User: This target has a lysine that an antibody can reach from both its heavy and light chains. What does it take to hold a site like that? Here are the sequences.
Target, DUF4926 domain-containing protein from Williamsia sp. Leaf354: MRDRIAEHDTVRLTAGIEKLGIPAGSLAVVLAIYTSPREGYEVEVVDDTGETLFQGVVGRGDLEIVKRSSPNG
Starting antibody, heavy and light variable domains: VH: QVQLQQSGAELVRPGTSVKVSCKASGYIIGSYVAEWIKQRPGQGLEWIGVILMNRGFTNYNEKFRVKATLTADKSSSTAYMQLSSLTSDDSAVYFCARGDFEYWGQGTLVTVSA VL: DIVMTQAAPSVPVTPGESVSISCRSSKSLLASNGYTQLFWFLQRPGQSPQVLIYRASSRYSGVPDRFSGSGSGTAFTLRISRVEAEDVGVYYCMQDSSKEVTFGSGTRLEIK

This is the structural model for those sequences.
Amino acid sequence: MRDRIAEHDTVRLTAGIEKLGIPAGSLAVVLAIYTSPREGYEVEVVDDTGETLFQGVVGRGDLEIVKRSSPNG
Amino acid sequence: QVQLQQSGAELVRPGTSVKVSCKASGYIIGSYVAEWIKQRPGQGLEWIGVILMNRGFTNYNEKFRVKATLTADKSSSTAYMQLSSLTSDDSAVYFCARGDFEYWGQGTLVTVSA
Amino acid sequence: DIVMTQAAPSVPVTPGESVSISCRSSKSLLASNGYTQLFWFLQRPGQSPQVLIYRASSRYSGVPDRFSGSGSGTAFTLRISRVEAEDVGVYYCMQDSSKEVTFGSGTRLEIK
């Protein structure tokens, strides 16, 4: 059972986006969560230096949570 | 209200080049990605390629690698496609699409020779 | 490269009845994350294509529920129940699962 993704979570693109040259395992930050017109997560994908490679919408199955934005302390 | 406005119809001679533009007039989720699609009269859809407008990264259908050049002006939210060495086979309607194919421009008719 | 095949160039239908449109891919479209990036579009006469279905079976908001997509792997179907006159046009499948995007050849829906 996968945990819910929240805005500003740090996530990883498990499969990448081959058409756009975005590698599997790329780190991203969740910017927004949509249910309409389609279900999706707007993410900002960054490179090793923190620069933006891509910003766009992906599905929940494309993402793995790395770090939650809401610390419990 | 999101609209993709493409440049107007082109009538051009063989061996020349043409440049088609596609400008977004509103917010598009994933607005950095622009796709280009060809449709000859009465024929199906062919994907030409994609550009990431923020970095200029491009990826082309191999059939169009020499024919098409995709560029963008990020500041004006405009994607461009240049077609070179035009022949009658290039006569078609050319669409731009954005937002994972959710939004499509109205199409630009390119006619080579007449 | 992945070839998308729509074997029927056209299908006739009587208004109010149902129709199915088939699409096949030359390679499996099932990704490791379980997603299948297969889309269905309708292009009405003189118009730009309009997206109907994403991920093989999910409808975009505003698309009537009489449109449904199904299938997996290499074989996909768009079903249109209770066909209406506004459904006339050419239906395209499209895969976006690889380095290149490819469309099927299209299936024209015609009212008898």
């Amino acid at each position: 059972m996968r945990d819910r993704i929240a805005e500003h979570d740090t996530v990883r693109l498990t499969a990448g986006i081959e058409k756009l040259g975005i590698p599997a395992g790329s780190l991203a930050v969740v910017l927004a969560i949509y249910t309409s017109p389609r279900e999706g997560y707007e993410v900002e994908v960054v490179d090793d230096t923190g620069e933006t490679l891509f910003q766009g919408v992906v599905g929940r199955g494309d993402l793995e949570i790395v770090k939650r934005s809401s610390p419990n302390g | 209200q999101v609209q993709l406005q493409q440049s107007g119809a082109e009538l051009v001679r063989p061996g020349t080049s043409v440049k088609v533009s596609c400008k977004a007039s509103g917010y598009i989720i994933g607005s950095y990605v622009a796709e280009w699609i060809k449709q000859r009269p009465g024929q199906g859809l062919e994907w030409i390629g994609v550009i990431l407008m923020n970095r200029g990264f491009t990826n082309y259908n191999e059939k169009f690698r020499v024919k098409a050049t995709l560029t963008a002006d990020k500041s004006s939210s405009t994607a461009y496609m240049q077609l070179s060495s035009l022949t009658s086979d290039d006569s078609a309607v050319y669409f731009c699409a954005r937002g994972d194919f959710e939004y499509w421009g109205q199409g630009t008719l390119v006619t080579v020779s007449a | 490269d992945i070839v998308m095949t729509q074997a029927a160039p056209s299908v006739p239908v009587t208004p109010g009845e149902s129709v199915s449109i088939s699409c096949r891919s030359s390679k499996s479209l099932l990704a490791s994350n379980g997603y299948t990036q297969l889309f269905w579009f309708l292009q009405r006469p003189g118009q730009s294509p309009q997206v109907l279905i994403y991920r093989a079976s999910s409808r975009y908001s505003g698309v009537p529920d009489r449109f449904s997509g199904s299938g997996s792997g290499t074989a996909f179907t768009l079903r249109i129940s209770r066909v209406e006159a506004e459904d006339v046009g050419v239906y395209y499948c499209m895969q976006d699962s690889s380095k290149e995007v490819t469309f099927g050849s299209g299936t024209r829906l015609e009212i008898k």

Advisor: The lysine is the target's Lys19. In the starting model, heavy Glu35 and light Asp96 both form salt bridges with it. Nearby, light Asn33 and Tyr35 hold the target's Gly61 and Asp62, while heavy Asp100 and light Tyr60 engage its Arg38. Binder residues are always marked heavy or light here, and numbering runs straight along each chain. Nothing is measured: the structures are predicted, and each verdict on binding is computed from how a structure prediction model rates the interface.

User: Take light asparagine 33 to tyrosine with light tyrosine 54 to serine. In CDR-L1, Asn33 hydrogen-bonds to the target's Asp62 and touches Gly61; framework Tyr54 lies on Arg38 and bonds to the backbone of Glu39. Would this pair likely compromise the hold on the target?

Advisor: Yes, the prediction is a weaker hold, so the starting design remains the running best. The modelled pose shifts. Light Tyr33 now meets the target's Arg12, Thr14, Ala24 and Gly25, and light Ser54 makes no lasting contact. Tyrosine's bulk may not fit where asparagine sat, though the two mutations can't be separated.

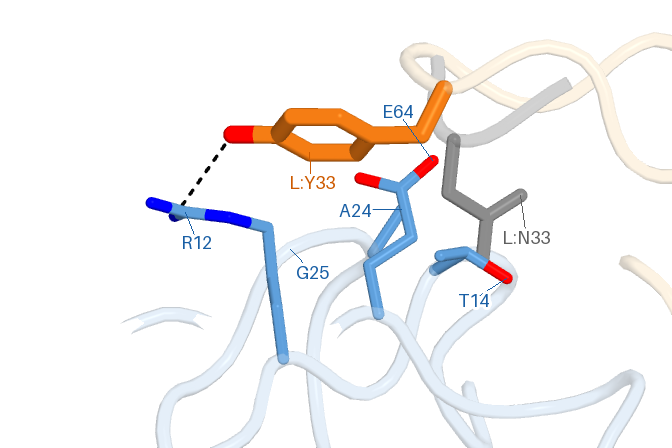
Light asparagine 33 to tyrosine, old side chain gray and new one orange, with the target's Arg12, Thr14, Ala24, Gly25 and Glu64 in blue; the old binder is laid onto the new pose. Throughout, dashed lines are the polar contacts of just the one model drawn; the description keeps to bonds found in a majority of the models.

User: Next, heavy glutamate 102 to aspartate and light tyrosine 60 to leucine. Glu102, in CDR-H3, touches the target's Pro37. Tyr60, in CDR-L2, covers Pro37 and Arg38 and hydrogen-bonds to Arg38. Should these go into the affinity-maturation round?

Advisor: Yes; together they are predicted to improve binding, and this variant becomes the running best. Heavy Asp102 keeps Pro37 and gains a salt bridge with the target's Arg38. Light Leu60 still covers both residues, without the hydrogen bond. The new charge pairing is a plausible reason, but neither mutation is isolated.

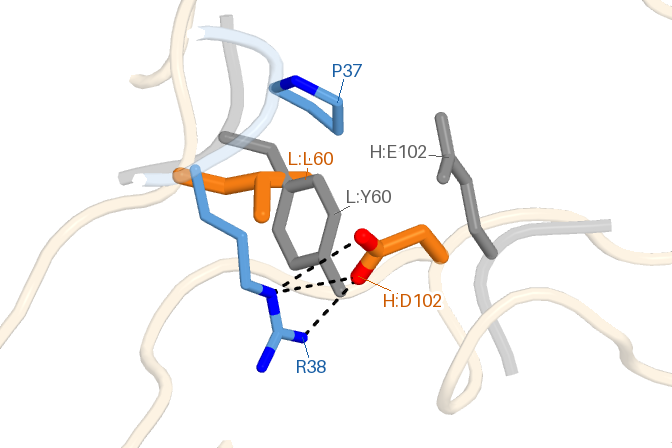
Heavy glutamate 102 to aspartate and light tyrosine 60 to leucine, beside the target's Pro37 and Arg38.

User: In CDR-H1, try heavy isoleucine 29 to proline and heavy serine 31 to leucine. Ile29 rests on the target's Tyr34; Ser31 has no lasting contact. Does that leave affinity intact?

Advisor: Yes, predicted affinity is about the same, and the running best stays. Heavy Pro29 touches the target's Tyr34 and Glu42, while Leu31 still finds no partner. Elsewhere, heavy Asp100 loses its salt bridge with Arg38. Proline is also nonpolar, which may be all that position 29 needs.

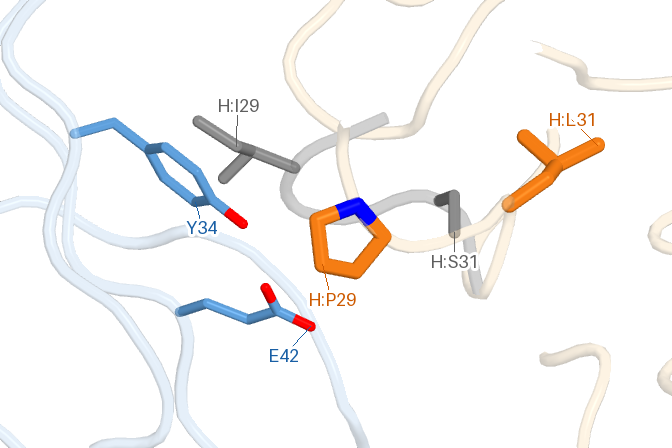
Heavy isoleucine 29 to proline and heavy serine 31 to leucine, with the target's Tyr34 and Glu42; the old binder is laid onto the new pose.

User: Now three together: heavy tyrosine 103 to histidine, light tyrosine 54 to arginine and light arginine 55 to alanine. In CDR-H3, Tyr103 grazes the target's Pro37. Tyr54 lies on Arg38, and Arg55, in CDR-L2, grazes Val58 and Gly59. How is binding expected to shift, if at all?

Advisor: It is predicted to shift downward, so the running best is unchanged. Heavy His103 and light Ala55 make no lasting contact. Light Arg54 still lies on the target's Arg38, but two positive charges now sit close together, a likely source of repulsion. How much each mutation contributes is unknown.

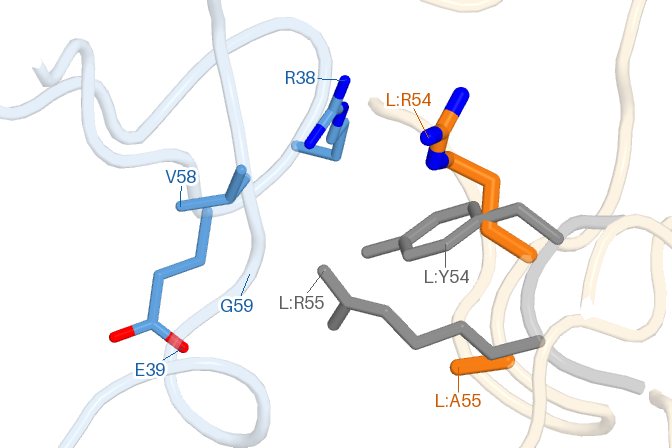
Light tyrosine 54 to arginine and light arginine 55 to alanine, near the target's Arg38, Glu39, Val58 and Gly59.

User: What about heavy asparagine 54 to phenylalanine, in CDR-H2, with heavy tyrosine 103 to phenylalanine? Asn54 only brushes the target's Thr52, and Tyr103 only brushes Pro37. Does this variant bind less well than the running best?

Advisor: No, it is predicted to bind about as well, and the running best stays. Heavy Phe54 now lies against the target's Thr52 and Gln55, and heavy Phe103 against Pro37. The added contact brings no predicted gain, perhaps because a large aromatic ring gets little from polar neighbours such as Thr52 and Gln55.

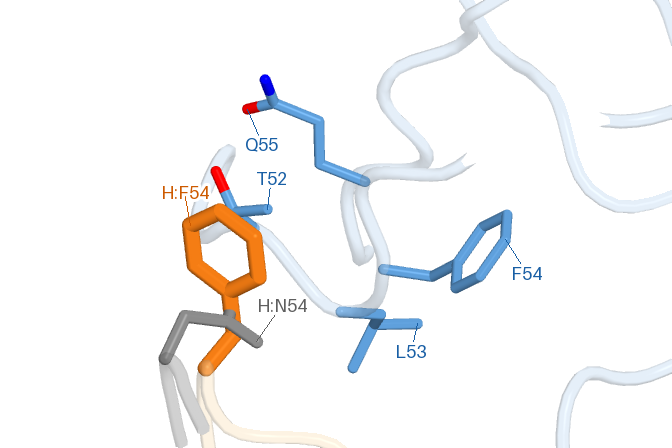
Heavy asparagine 54 to phenylalanine, with the target's Thr52, Leu53, Phe54 and Gln55.

User: Consider heavy phenylalanine 57 to leucine and light alanine 31 to lysine. Phe57, in CDR-H2, sits on the target's Leu20; Ala31, in CDR-L1, has no lasting contact. Would they likely compromise the hold?

Advisor: Unlikely; the hold is predicted to tighten, and this variant becomes the running best. Heavy Leu57 stays on the target's Leu20, while light Lys31 forms a salt bridge with Asp62. That opposite-charge pairing is the clearest new contact, though the credit can't be divided.

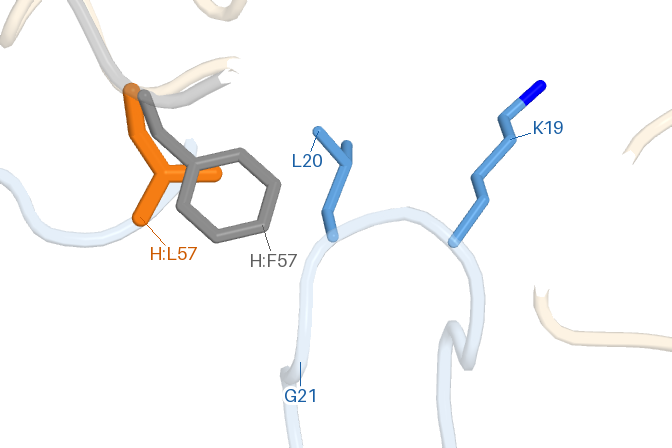
Heavy phenylalanine 57 to leucine, with the target's Lys19, Leu20 and Gly21.

User: Should heavy aspartate 102 to tryptophan and light asparagine 33 to threonine go into the next round? Asp102 touches the target's Pro37 and salt-bridges Arg38. Asn33 now hydrogen-bonds to Thr14, Asp62 and the backbone of Gly61, and touches Ala15.

Advisor: No; together they are predicted to undermine binding badly, and the running best stays. Heavy Trp102 keeps Pro37 but has no charge to pair with the target's Arg38. Light Thr33 keeps only Thr14. Losing those polar links plausibly hurts, in shares the variant can't reveal.

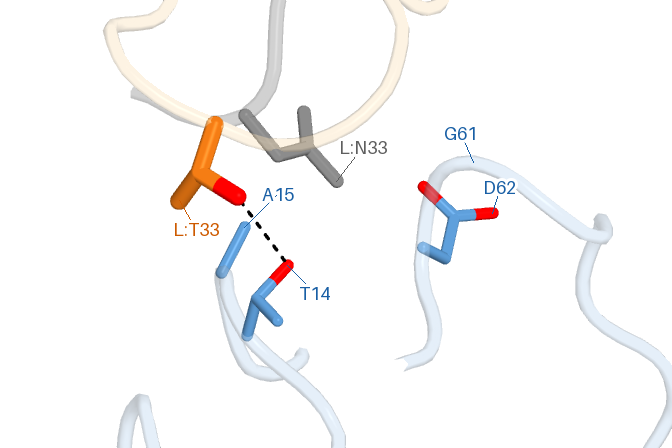
Light asparagine 33 to threonine, with the target's Thr14, Ala15, Gly61 and Asp62.

User: Suppose two earlier residues return: heavy leucine 57 to phenylalanine and light leucine 60 to tyrosine. Leu57 sits on the target's Leu20, and Leu60 covers Pro37 and Arg38. Does affinity stay intact?

Advisor: No, affinity is predicted to drop, and the running best stays. Yet heavy Phe57 touches the target's Leu20 and Gly21, and light Tyr60 regains its hydrogen bond to Arg38. These local contacts don't explain the loss. Elsewhere, the backbone hydrogen bond from heavy Asp100 to Arg38 disappears.

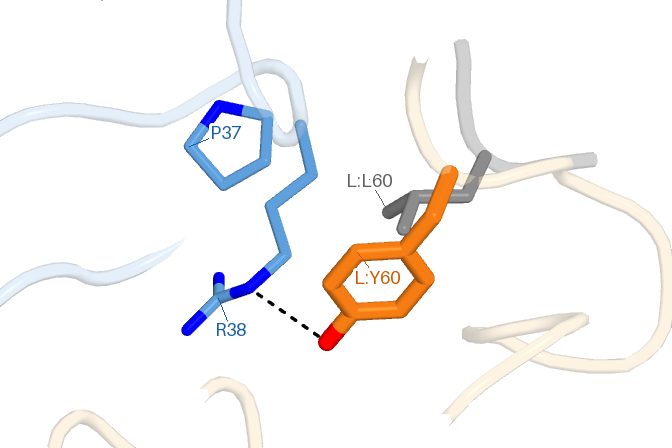
Light leucine 60 to tyrosine, with the target's Pro37 and Arg38.

User: How would binding shift with light asparagine 33 to arginine and light aspartate 96 to leucine? Asn33 has its polar links to the target's Thr14, Gly61 and Asp62; Asp96, in CDR-L3, salt-bridges Lys19.

Advisor: It is predicted to shift sharply downward, leaving the running best in place. The model settles on no trustworthy placement, so there are no new contacts to interpret. Leucine cannot replace aspartate's charge opposite the target's Lys19, which may be part of the problem.

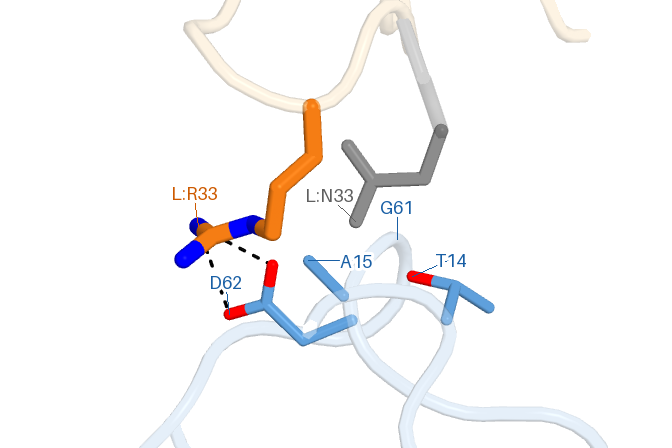
Light asparagine 33 to arginine, with the target's Thr14, Ala15, Gly61 and Asp62.

User: Then heavy tyrosine 32 to histidine, in CDR-H1, and heavy asparagine 59 to tryptophan, in CDR-H2. Tyr32 rests on the target's Gln55; Asn59 touches Lys19 and hydrogen-bonds to its backbone. Does this variant bind less well than the running best?

Advisor: Yes, less well by prediction, so the running best holds. Heavy His32 keeps the target's Gln55 and adds a hydrogen bond to it. Heavy Trp59 moves onto Leu20 and gives up the bond to the Lys19 backbone. That lost polar link is a reasonable suspect, but the pair was tested together.

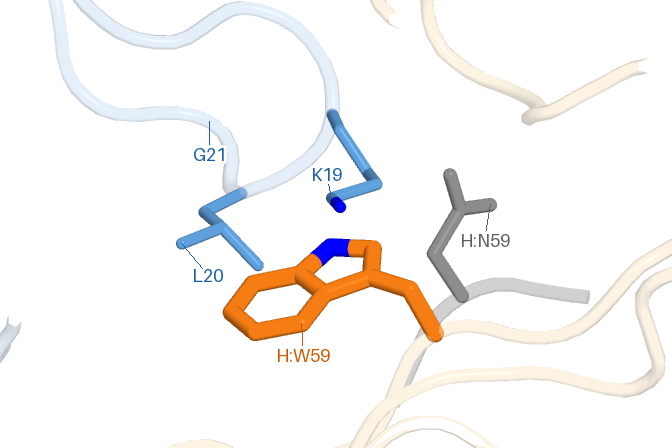
Heavy asparagine 59 to tryptophan, with the target's Lys19, Leu20 and Gly21.

User: Another three: light tyrosine 35 to isoleucine, light leucine 60 to tyrosine and light valine 101 to isoleucine. Tyr35, in CDR-L1, touches the target's Gly59, Gly61 and Asp62 and hydrogen-bonds to the backbone of Arg60 and Gly61. Leu60 covers Pro37 and Arg38; Val101, in CDR-L3, grazes Lys19. Would they compromise the hold?

Advisor: Yes, severely, by prediction; the running best stays. Light Ile35 keeps only Gly61 on the target. Light Tyr60 bonds to Arg38, and light Ile101 sits more firmly on Lys19. Isoleucine's side chain cannot hydrogen-bond, so the loss at position 35 is a likely contributor, though not an isolated one.

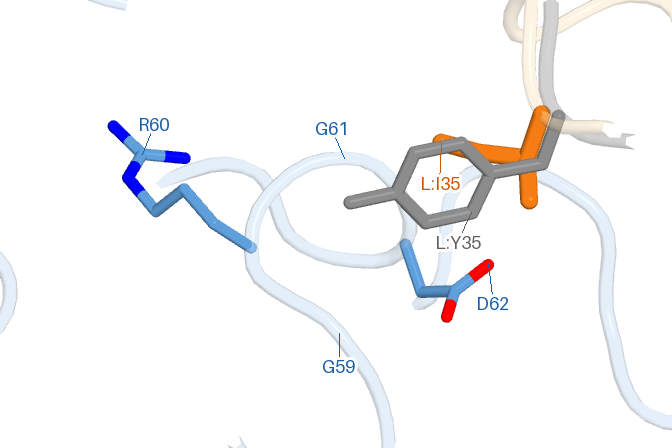
Light tyrosine 35 to isoleucine, with the target's Gly59, Arg60, Gly61 and Asp62.

User: Should heavy tyrosine 27 to arginine, heavy isoleucine 29 to valine and heavy arginine 55 to lysine be taken up? Tyr27 and Ile29, in CDR-H1, graze the target's Glu42 and rest on Tyr34, respectively. Arg55, in CDR-H2, lies on Thr52.

Advisor: Optional; predicted binding is about the same, and the running best is kept. Heavy Arg27 grazes the target's Tyr34, Val29 still rests on Tyr34, and Lys55 still lies on Thr52. The last two swaps preserve nonpolar character and positive charge, which may be why little changes.

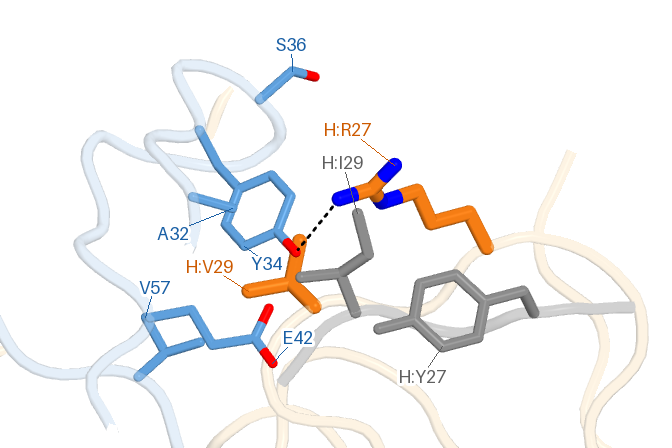
Heavy tyrosine 27 to arginine and heavy isoleucine 29 to valine, with the target's Ala32, Tyr34, Ser36, Glu42 and Val57.

User: Does heavy tyrosine 32 to phenylalanine, with light leucine 60 to tyrosine, leave affinity intact? Tyr32 rests on the target's Gln55, and Leu60 covers Pro37 and Arg38.

Advisor: No, affinity is predicted to drop sharply, and the running best stays. Heavy Phe32 only skims the target's Gln55. Light Tyr60 covers Pro37 and Arg38, this time without a hydrogen bond. Heavy Asp100 also loses its contacts with Arg38. These changes fit a weaker interface but don't show which mutation drives it.

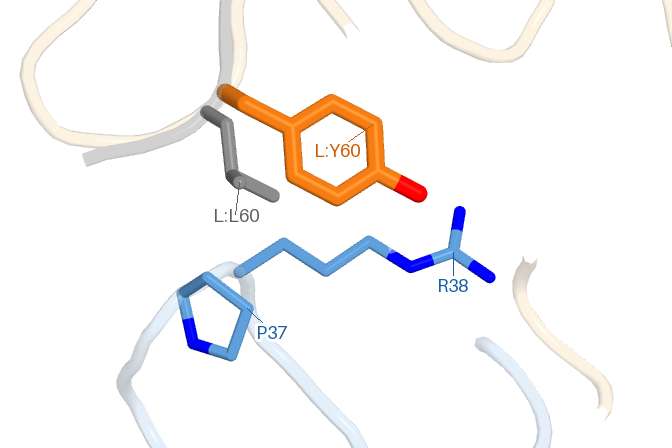
Light leucine 60 to tyrosine, with the target's Pro37 and Arg38.

User: Now heavy leucine 52 to alanine, heavy methionine 53 to isoleucine and light glutamine 37 to glutamate. Leu52, in CDR-H2, touches the target's Phe54. Neighbouring Met53, and Gln37 in CDR-L1, have no lasting contact. How does binding shift?

Advisor: Upward, by prediction, and this variant becomes the running best. Heavy Ala52 barely reaches the target's Leu20 and Phe54, Ile53 touches nothing, and light Glu37 sits near Asp62, which carries the same charge. None of that explains a gain. Elsewhere, heavy Ser31 gains a hydrogen bond to Glu42 and heavy Tyr32 moves onto Tyr34; the smaller alanine may allow this rearrangement.

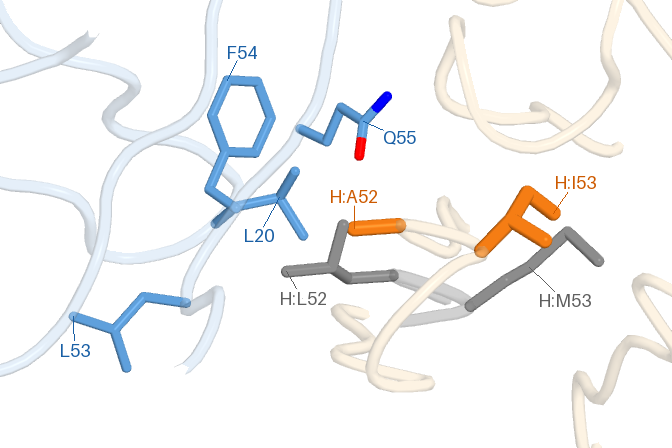
Heavy leucine 52 to alanine and heavy methionine 53 to isoleucine, with the target's Leu20, Leu53, Phe54 and Gln55.

User: Next, heavy valine 50 to threonine, in CDR-H2, and heavy glycine 99 to glutamate, in CDR-H3. Val50 touches the target's Lys19 and Leu20; Gly99 has no lasting contact. Does this variant bind less well than the running best?

Advisor: Yes, less well by prediction, so the running best stays. Heavy Thr50 keeps the target's Lys19 but loses Leu20, and heavy Glu99 lands on Val57. Threonine is more polar than valine, so it may suit Leu20 less. Heavy Ser31 also loses Glu42, and the two mutations remain entangled.

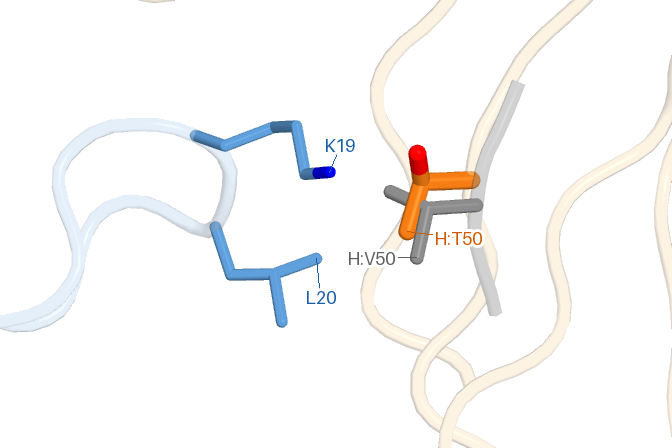
Heavy valine 50 to threonine, with the target's Lys19 and Leu20.

User: Would heavy asparagine 59 to aspartate and light lysine 99 to tyrosine compromise the hold? Asn59 touches the target's Lys19 and bonds to its backbone; Lys99, in CDR-L3, lies on Glu18.

Advisor: Yes, by a wide margin in the prediction, and the running best stays. Heavy Asp59 still touches the target's Lys19 but loses the backbone bond. Light Tyr99 still lies on Glu18, without lysine's complementary charge. Either loss could matter, though the contacts alone don't account for so large a drop.

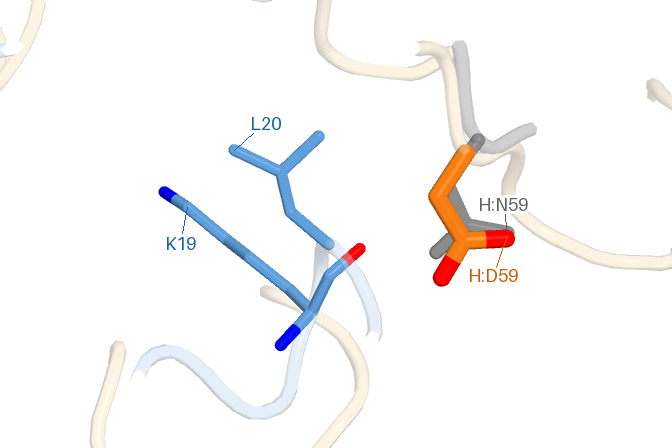
Heavy asparagine 59 to aspartate, with the target's Lys19 and Leu20.

User: Should heavy valine 50 to glutamate, heavy asparagine 54 to phenylalanine and light lysine 99 to tyrosine go forward? Val50 touches the target's Lys19 and Leu20, Asn54 now hydrogen-bonds to Gln55, and Lys99 lies on Glu18.

Advisor: No; binding is predicted to be far weaker, and the running best stays. Heavy Glu50 keeps both contacts and even adds a salt bridge with the target's Lys19. Heavy Phe54 swaps Gln55 for Thr52, and light Tyr99 only grazes Glu18 and Lys19. The extra salt bridge evidently doesn't make up for the rest, which includes heavy Ser31 losing Glu42.

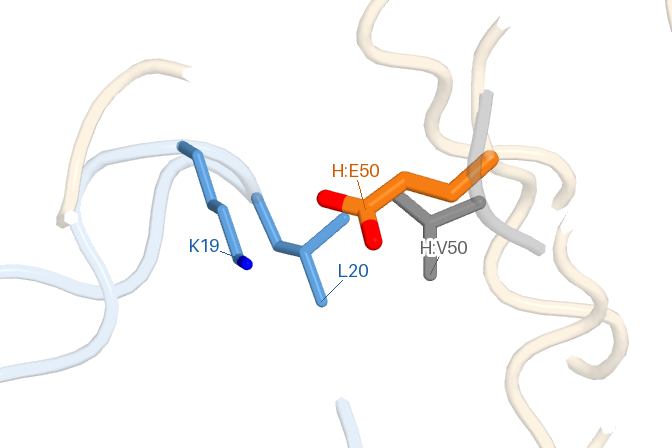
Heavy valine 50 to glutamate, with the target's Lys19 and Leu20.

User: Which design leads, then?

Advisor: The one carrying heavy Ala52, heavy Ile53 and light Glu37 on top of the earlier gains: heavy Asp102 and Leu57, light Leu60 and Lys31. It is predicted to bind far better than the start, with a confidently modelled interface.
Final antibody, heavy and light variable domains: VH: QVQLQQSGAELVRPGTSVKVSCKASGYIIGSYVAEWIKQRPGQGLEWIGVIAINRGLTNYNEKFRVKATLTADKSSSTAYMQLSSLTSDDSAVYFCARGDFDYWGQGTLVTVSA VL: DIVMTQAAPSVPVTPGESVSISCRSSKSLLKSNGYTELFWFLQRPGQSPQVLIYRASSRLSGVPDRFSGSGSGTAFTLRISRVEAEDVGVYYCMQDSSKEVTFGSGTRLEIK

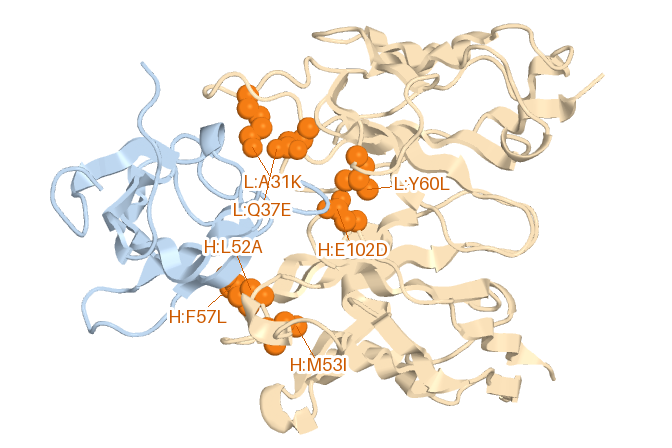
The whole final complex, target pale blue and binder pale orange, with side chains that differ from the start as orange spheres.

User: So what does this target want from a binder?

Advisor: The predictions favor acids around the target's Lys19: heavy Glu35, never varied here, and light Asp96, whose one replacement came in a failed pair. Heavy 59 favors asparagine, which bonds to the Lys19 backbone; tryptophan and aspartate both lost that bond in weaker variants. Heavy 50 favors small, nonpolar valine against Leu20, and even a glutamate that paired with Lys19 did not help.

At Arg38, an acid at heavy 102 looks useful, and extra positive charge at light 54 looks risky. Leucine at light 60 appears in every improved design, while tyrosine's returns all came in weaker combinations.

Around Gly61 and Asp62, keep light Asn33 and Tyr35 for their hydrogen bonds; every substitute tried there sat in a weaker variant. Light Lys31 offers Asp62 an opposite charge, and light Lys99 does the same for Glu18. Heavy 29 tolerates different nonpolar side chains, and heavy 55 accepts lysine for arginine.

Avoid trading these polar links for bulk or mismatched charge. Since every variant combined mutations, these remain leanings to test one at a time.